# Side-chain swaps in a nanobody against NADH-quinone oxidoreductase

The target was NADH-quinone oxidoreductase from a Chloroflexota bacterium, possibly a single domain of it.

Target sequence: MDVAAVVQALQAAFPDCDVAARAVSIDDTFVTLPVGALRTAIELLHERFDLYHLSTITGIDTGEAVEILYHFWDRRGLTLRIVLPYDALHVASVTDLIPGAAFYEREIIEMLDVMVEGHPDPRPMLLPDDWDEGAPLRKQTEAV

Starting nanobody, numbered sequentially along the chain: EVQLVESGGGLVQAGGSLRLSCVASGITISGDTLAWYRQPPGNERDWVATIFLELTLYADSVKGRFTVSRDNAKNTLYLQMNSLEPEDTATYYCWDIWDRIWGQGTLVTVSS

Computed backbone of the complex, before any changes:
């Protein structure tokens, strides 16, 4: 996979957006996209670059926003980075494009309280059934 | 403190050349997507050029005349501007797209 060509194609597909890339290592590049571009970007990766392997989805509450990271791999890593503001914690499911994403998406729902729209089975899977302390990976801003 | 500081602007006659520098402090810009924008007097900022690793992209109005480059050891972004025209008169800004940080700008004035 030619990472520079992938980044160029993503920037060209979304010219009105601030599509930003960072080479975080020799073998891993992150690309920030608006949430609305996520599904189109995945289709572009599939159709133009044969980049099908999603290794994982991870999430991070930065204290200013929730970041969702879609980690793709083909001899090098390409990660799509989505930044969700706290007043809009929602993203469309990608399970129709990548069926194996369903388990990773459930983790994001459960741990970060993100709405994954169109998810086939959004039930909790990691926390005990009687868990009542909110999403454990969200940063607490009023806990005094 | 995180800053991008542009320099190298000034007054130049049409057909002349200038080299702009953007020095970063408080962050490392290697591996980031970096851009130059310009704001003509009384107008909005216009995209000029983008660099990511070996990839460079240019606005049609500057293609073939301007060259963007980077020196990672100096944490510095450059814009080499050749064959300057009066229409290139603007305040030039560097932009780190990843960290969403603007420089303060450097004024370029091209006289006929």
């Amino acid at each position: 996979m030619d990472v520079a060509a992938v980044v160029q194609a993503l920037q060209a597909a979304f010219p009105d957006c601030d599509v930003a890339a960072r080479a975080v290592s020799i073998d891993d590049t992150f690309v920030t996209l608006p949430v609305g571009a996520l599904r189109t970007a995945i289709e572009l990766l599939h159709e133009r670059f044969d980049l099908y392997h999603l290794s994982t989805i991870t999430g991070i509450d930065t204290g200013e926003a929730v970041e969702i990271l879609y980690h793709f791999w083909d001899r090098r890593g390409l990660t799509l980075r989505i930044v969700l503001p706290y007043d809009a914690l929602h993203v469309a499911s990608v399970t129709d494009l990548i069926p194996g994403a369903a388990f990773y998406e459930r983790e994001i729902i459960e741990m970060l309280d993100v709405m994954v729209e169109g998810h086939p089975d959004p039930r909790p899977m990691l926390l005990p059934d009687d868990w009542d302390e909110g999403a454990p990976l969200r940063k607490q801003t009023e806990a005094v | 403190e995180v800053q991008l500081v542009e320099s190298g602007g000034g007054l130049v006659q049409a057909g002349g050349s200038l080299r702009l520098s953007c020095v970063a402090s408080g962050i490392t810009i290697s591996g980031d997507t970096l851009a130059w924008y310009r704001q003509p007097p009384g107008n909005e900022r216009d995209w000029v050029a983008t660099i990511f690793l070996e990839l460079t992209l240019y606005a049609d109005s500057v293609k073939g005349r301007f060259t963007v480059s980077r020196d990672n050891a100096k944490n510095t972004l450059y814009l080499q501007m050749n064959s300057l025209e009066p229409e290139d008169t603007a305040t030039y800004y560097c932009w780190d797209i990843w960290d969403r940080i603007w420089g303060q700008g450097t004024l370029v004035t091209v006289s006929s």

All structures and changes in binding reported here were computed, not measured.

## Trial 1: Ile97Ser

The Ile97Ser variant, modelled in complex with the target, was seemingly a stronger binder than the starting design. In CDR3, Ile97 had rested against the target's loop residue Asp18 and strand residue Ala20, whereas serine touched only Ala20. A small polar side chain may suit the neighbourhood of a carboxylate better than a branched hydrocarbon. This variant became the working design.

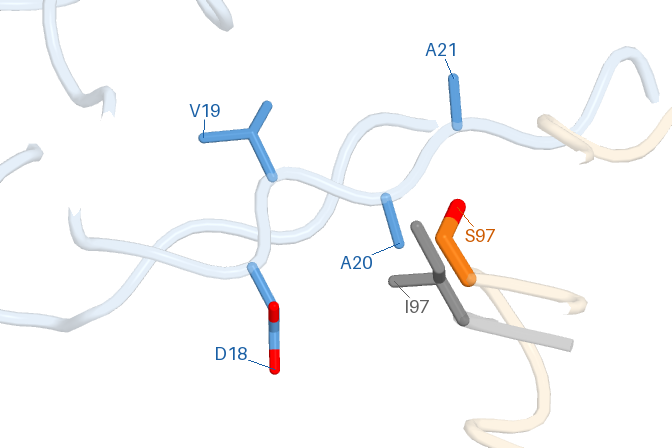
Ile97Ser beside target Asp18 to Ala21, with the old side chain gray, the new one orange and target residues blue. Dashes in these pictures mark polar contacts in a single prediction; some don't hold up in repeat predictions, and the text doesn't count them.

## Trial 2: Gly31Gln and Asp99Tyr

Predicted binding by the Gly31Gln/Asp99Tyr variant fell far behind that of the working design. Gly31 in CDR1 had made a backbone-to-backbone hydrogen bond with target Ala23, and Asp99 in CDR3 a salt bridge with target Arg22. The variant could not be placed reliably on the target. Added bulk at either site might have disturbed the fit, but the swaps could not be separated.

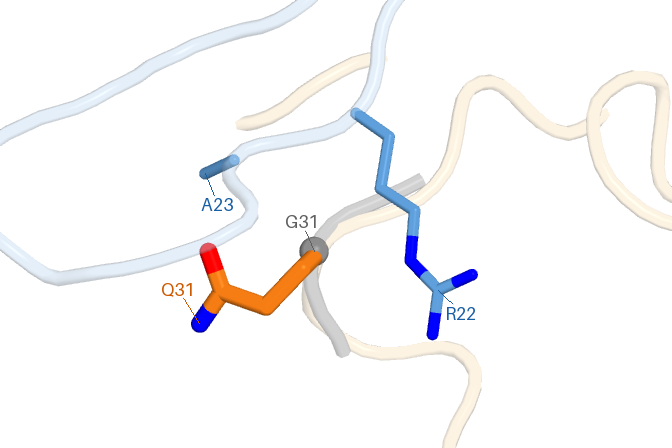
Gly31Gln near target Arg22 and Ala23.

## Trial 3: Thr28Asp

In the Thr28Asp variant, computed recognition of the target was about equal to that of the working design. Neither threonine nor aspartate at this CDR1 position made lasting contact with the target, so the new charge presumably had little to act on. The swap was not kept.

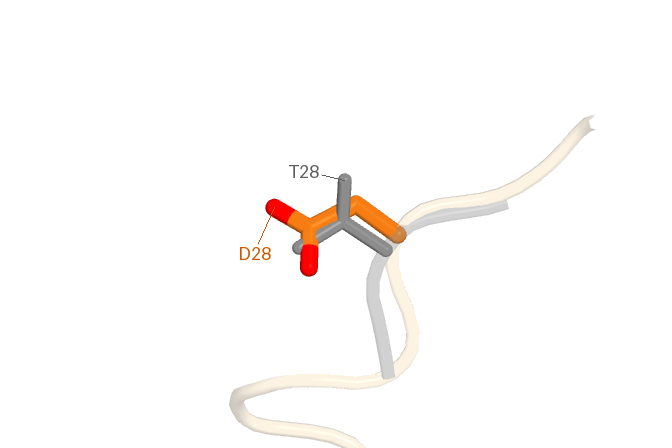
Thr28Asp, with no target residue near enough to be drawn.

## Trial 4: Phe52Tyr and Leu55Tyr

The prediction for Phe52Tyr with Leu55Tyr was, in short, much worse. Phe52 in CDR2 had spanned the target's helix (Ala4, Val7) and strand (Ala21 to Ala23), but tyrosine retained only Val7 and Ala21. Leu55 had leaned on target Gln8; Tyr55 also reached Ala4 and Ala5 and hydrogen-bonded to Asp2.

Elsewhere, binder Thr33 gained a hydrogen bond to target Gln11, binder Leu57 met Gln11 and Ala12, and binder Leu53 lost Ala23. The larger side chains appeared to shift CDR2 toward the helix at the expense of the strand.

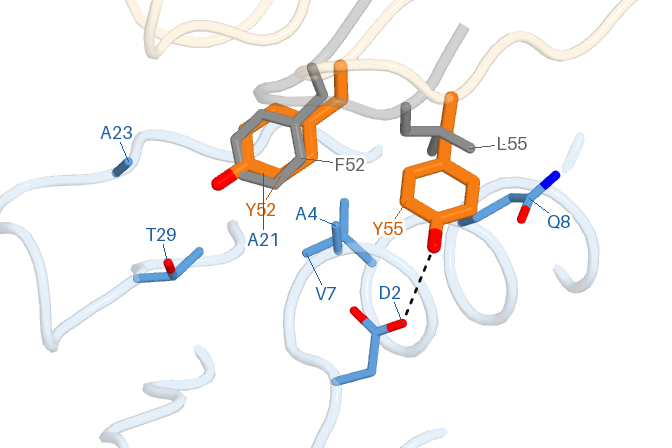
Phe52Tyr and Leu55Tyr among target Asp2, Ala4, Val7, Gln8, Ala21, Ala23 and Thr29.

## Trial 5: Ser97Glu and Arg100Lys

Modelled with the target, the Ser97Glu/Arg100Lys variant appeared to bind more weakly than the working design. Both swaps lay in CDR3. Glu97 kept serine's contact with target Ala20, and Lys100 formed a salt bridge with target Asp18, which Arg100 had only grazed. The contacts alone did not explain the decline, although placing glutamate near the acidic Asp18 may have carried a cost.

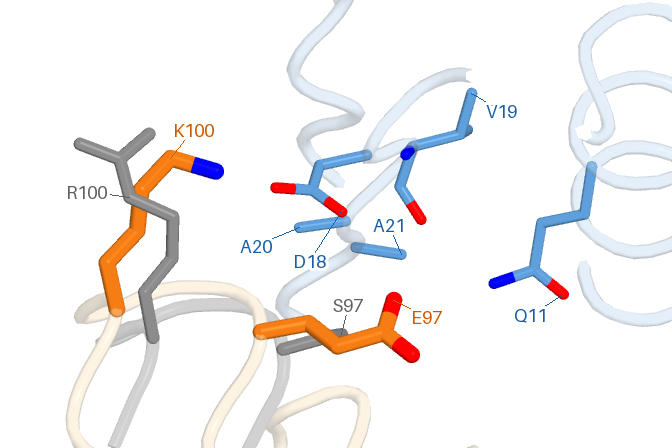
Ser97Glu and Arg100Lys near target Gln11 and Asp18 to Ala21.

## Trial 6: Leu55Gln and Arg100Ser

Expected binding by the Leu55Gln/Arg100Ser variant trailed that of the working design by a wide margin. Leu55 had lain against target Gln8, and Arg100 had brushed target Asp18. The pair removed a hydrophobic side chain from one side of the interface and a positive charge from the other. No dependable complex emerged to show which mattered.

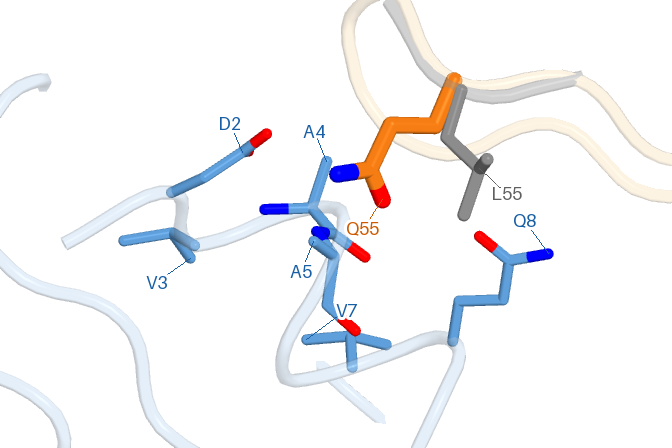
Leu55Gln overlaid on the working design's pose, near target Asp2 to Ala5, Val7 and Gln8.

## Trial 7: Trp98Arg

In the Trp98Arg variant, predicted recognition of the target was far poorer than in the working design. Trp98 in CDR3 had covered a patch of target strands formed by Ala20, Ala21, Arg22, Phe30 and Arg81. With arginine, the binding mode became uncertain. A broad indole ring can lie against both nonpolar groups and arginine side chains; its replacement probably gave up that packing while bringing positive charge toward Arg22 and Arg81.

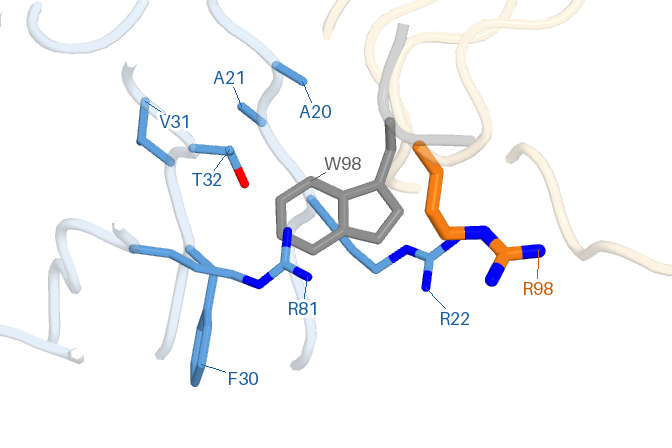
Trp98Arg superimposed on the working design's pose, with target Ala20 to Arg22, Phe30 and Arg81.

## Trial 8: Ser97Phe

In a word, the computed outcome of Ser97Phe was worse. Phenylalanine kept serine's contact with target Ala20 and added Asp18, much as the original isoleucine had, while binder Phe52 lost touch with target Ala23. Both large hydrophobic residues thus fared worse than serine, suggesting that extra bulk beside Asp18 was unhelpful.

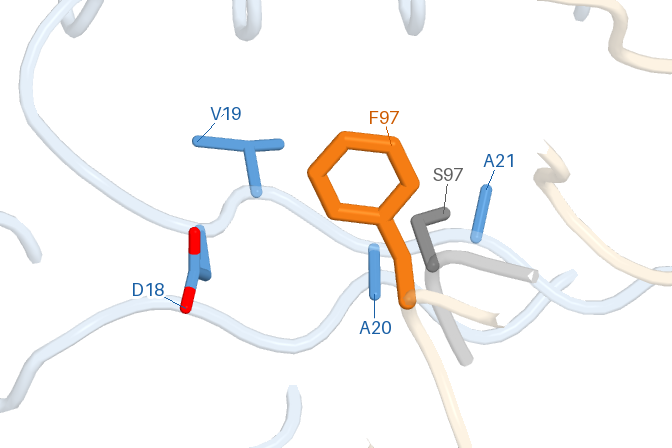
Ser97Phe beside target Asp18 to Ala21.

## Trial 9: Asp32Trp and Trp98Ser

The Asp32Trp/Trp98Ser variant, modelled against the target, seemed a much weaker binder than the working design. Asp32 in CDR1 had formed a salt bridge with target Arg22, and Trp98 had covered the patch around Arg22 and Phe30. No convincing arrangement was found for the variant. Losing Trp98 may have been enough, given Trial 7, so the separate value of Asp32 remained unknown.

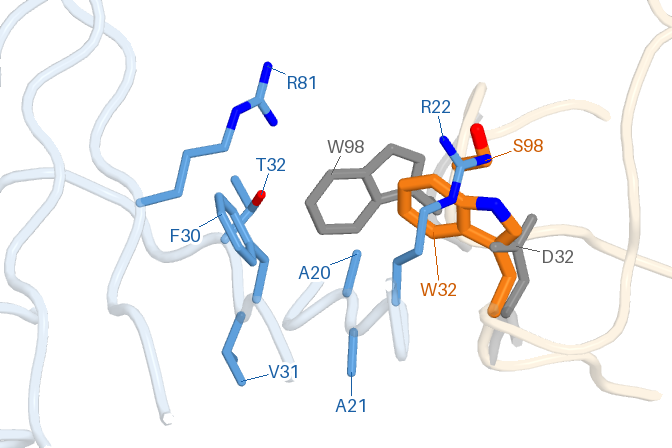
Asp32Trp and Trp98Ser laid onto the working design's pose, near target Ala20 to Arg22, Phe30 and Arg81.

## Trial 10: Thr33Ala and Leu55Thr

Predicted binding by the Thr33Ala/Leu55Thr variant resembled that of the working design. In CDR1, Thr33 had hydrogen-bonded to the backbone of target Ala21 through both its own backbone and its hydroxyl. Alanine kept the former bond and nestled against Ala21. Thr55 only skimmed target Ala4 and Gln8, loosening leucine's contact with Gln8.

Binder Ser97 gained a hydrogen bond to the Ala21 backbone, perhaps offsetting the missing hydroxyl, and binder Leu53 lost target Ala23. Neither swap was kept.

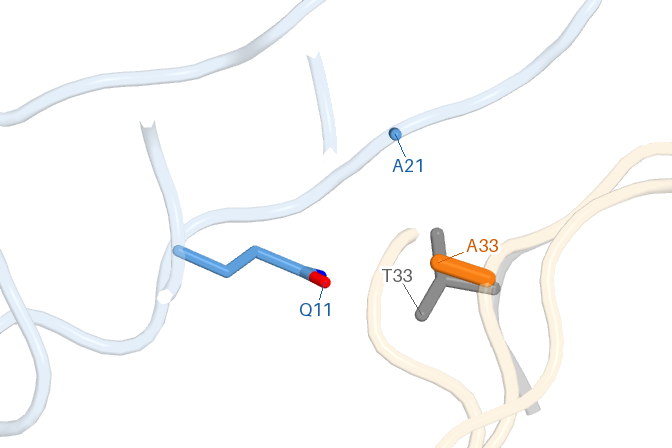
Thr33Ala near target Gln11 and Ala21.

## Trial 11: Thr33Gly and Phe52Tyr

In the Thr33Gly/Phe52Tyr variant, modelled recognition of the target fell well below that of the working design. Thr33 had bonded to target Ala21, with Phe52 lying between the target's helix and strand; the variant had no trustworthy placement. Glycine may have loosened CDR1. Tyr52 also featured in the large decline of Trial 4, hinting that a hydroxyl fitted poorly there, though it was never tested alone.

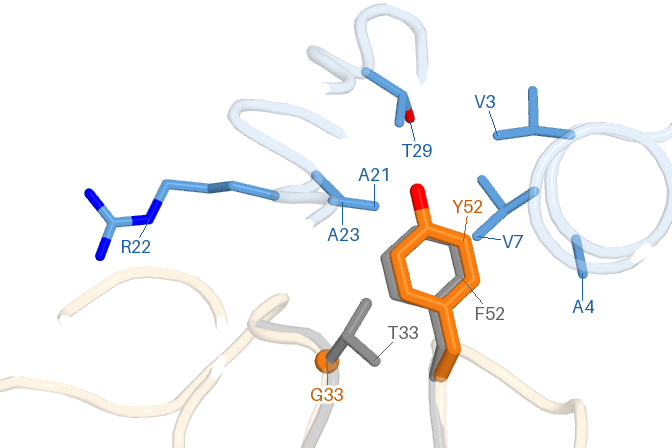
Thr33Gly and Phe52Tyr overlaid on the working design's pose, near target Ala4, Val7, Ala21 to Ala23 and Thr29.

## Trial 12: Thr33Ser and Leu55Ser

Put briefly, the prediction for Thr33Ser with Leu55Ser was much better. Ser33 preserved threonine's hydrogen bonding to target Ala21 and also packed against it. Ser55 retained leucine's contact with target Gln8 and added Ala4. Binder Leu53 moved from target Ala23 to Ala4, binder Glu54 also reached Ala4, and the backbone of binder Thr56 hydrogen-bonded to Gln8.

The smaller side chains may have let CDR2 settle against the helix while CDR1 stayed paired with the strand. Neither swap could be credited alone, and both entered the working design.

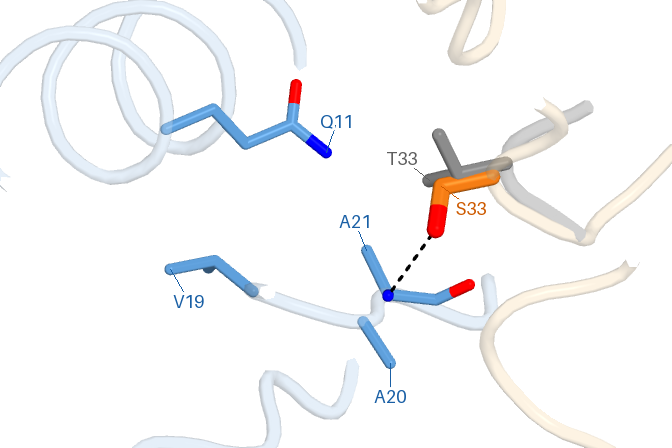
Thr33Ser beside target Gln11 and Val19 to Ala21.

## Trial 13: Thr56Ile

In the modelled complex, the Thr56Ile variant was apparently a weaker binder than the working design. The backbone of Thr56 in CDR2 had hydrogen-bonded to target Gln8, whereas Ile56 made only glancing contact. Since isoleucine has the same backbone groups, the effect was probably indirect, perhaps through a change in the loop's position.

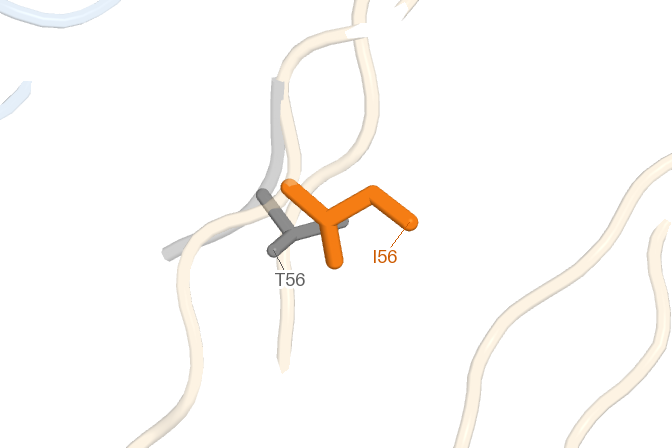
Thr56Ile, with no target residue within drawing range.

## Trial 14: Asp99Arg

Computed binding by the Asp99Arg variant roughly matched that of the working design. The swap replaced a salt bridge to target Arg22 with a positive charge close to that same residue. The contacts did not account for this tolerance, but it suggested that the Asp99 salt bridge contributed little. Aspartate was retained.

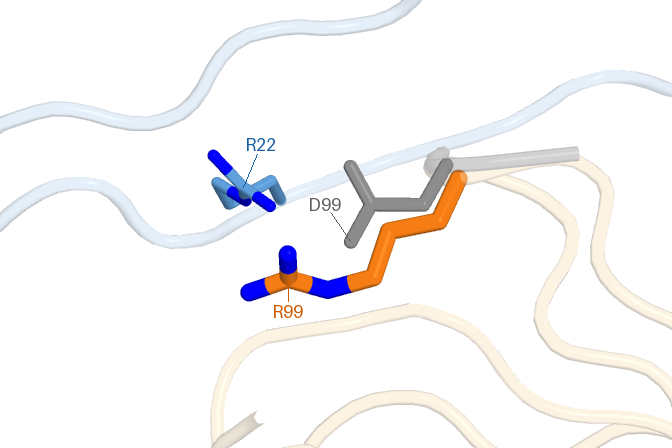
Asp99Arg next to target Arg22.

## Trial 15: Leu53Lys and Asp99Ser

In the Leu53Lys/Asp99Ser variant, expected recognition of the target was poorer than in the working design. Leu53 in CDR2 had rested on target Ala4, whereas lysine lay near the like-charged target Arg76. Ser99 gave up the salt bridge and scarcely reached target Arg22. Because position 99 had tolerated charge reversal, lost packing and repulsion at position 53 seemed the likelier cause, though this was not isolated.

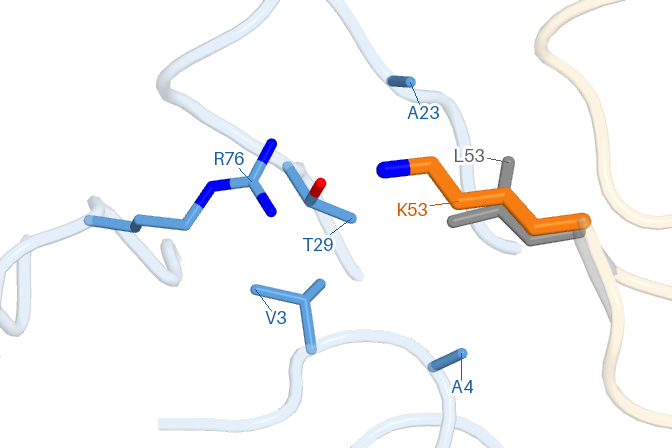
Leu53Lys among target Val3, Ala4, Ala23, Thr29 and Arg76.

## Trial 16: Ser97Asp and Trp98Asn

The computed verdict on Ser97Asp with Trp98Asn was, simply, far worse. In the working design, Ser97 hydrogen-bonded to target Asp18 and touched Ala20, while Trp98 covered the neighbouring strands. The variant's position on the target was unresolved. Aspartate may have repelled Asp18, and asparagine was probably too small to stand in for the indole.

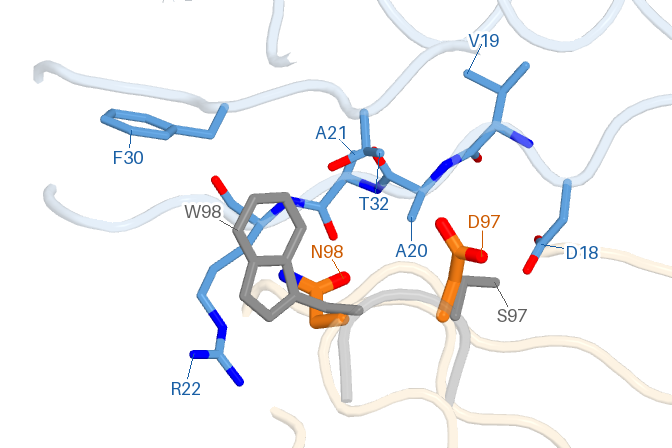
Ser97Asp and Trp98Asn superimposed on the working design's pose, near target Asp18 to Arg22, Phe30 and Thr32.

## The Thr33Ser/Leu55Ser/Ile97Ser design

The best design overall came from Trial 12 and carried Thr33Ser, Leu55Ser and Ile97Ser. It was predicted to bind far better than the starting nanobody, with a confidently modelled interface.

Final sequence: EVQLVESGGGLVQAGGSLRLSCVASGITISGDSLAWYRQPPGNERDWVATIFLESTLYADSVKGRFTVSRDNAKNTLYLQMNSLEPEDTATYYCWDSWDRIWGQGTLVTVSS

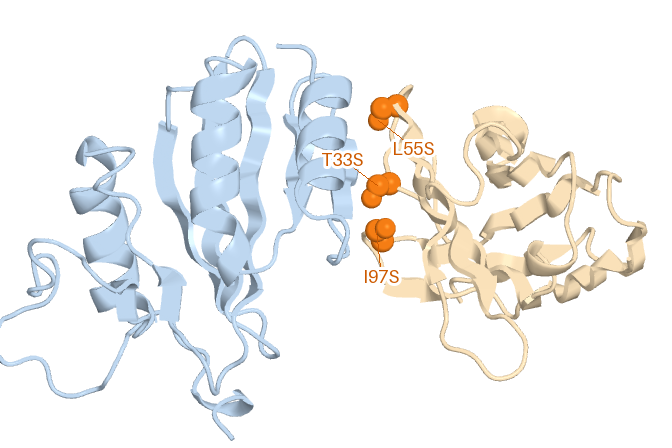
The final complex, with the target pale blue, the binder pale orange and side chains that differ from the start as orange spheres.

## What the predictions favored

Along the target's Ala21 to Ala23 strand, the predictions favored backbone pairing through binder Gly31 and Ser33, with Asp32 bridging to Arg22. Aromatic side chains supplied broad packing: binder Trp98 over target Ala20 to Arg22, Phe30 and Arg81, and binder Phe52 between helix and strand. Every variant that replaced either was predicted to bind far more weakly, although only Trp98 was changed alone.

Against the target's helix, the models favored a small serine at binder position 55, tested together with Ser33. Binder Leu53 lay on Ala4, Thr56 bonded to Gln8, and Leu57 covered Gln8, Gln11 and Ala12. Near target Asp18, they favored a small, uncharged hydroxyl side chain at position 97, with binder Trp95 adding a hydrogen bond and Arg100 a salt bridge.

The predictions argued against large hydrophobic residues at binder position 97, isoleucine at 56 and arginine at 98. Less directly, they disfavored acids at 97, lysine at 53 and tyrosine at 52. Positions 28 and 99 each tolerated a change of charge, and added contacts or salt bridges did not by themselves ensure stronger predicted binding.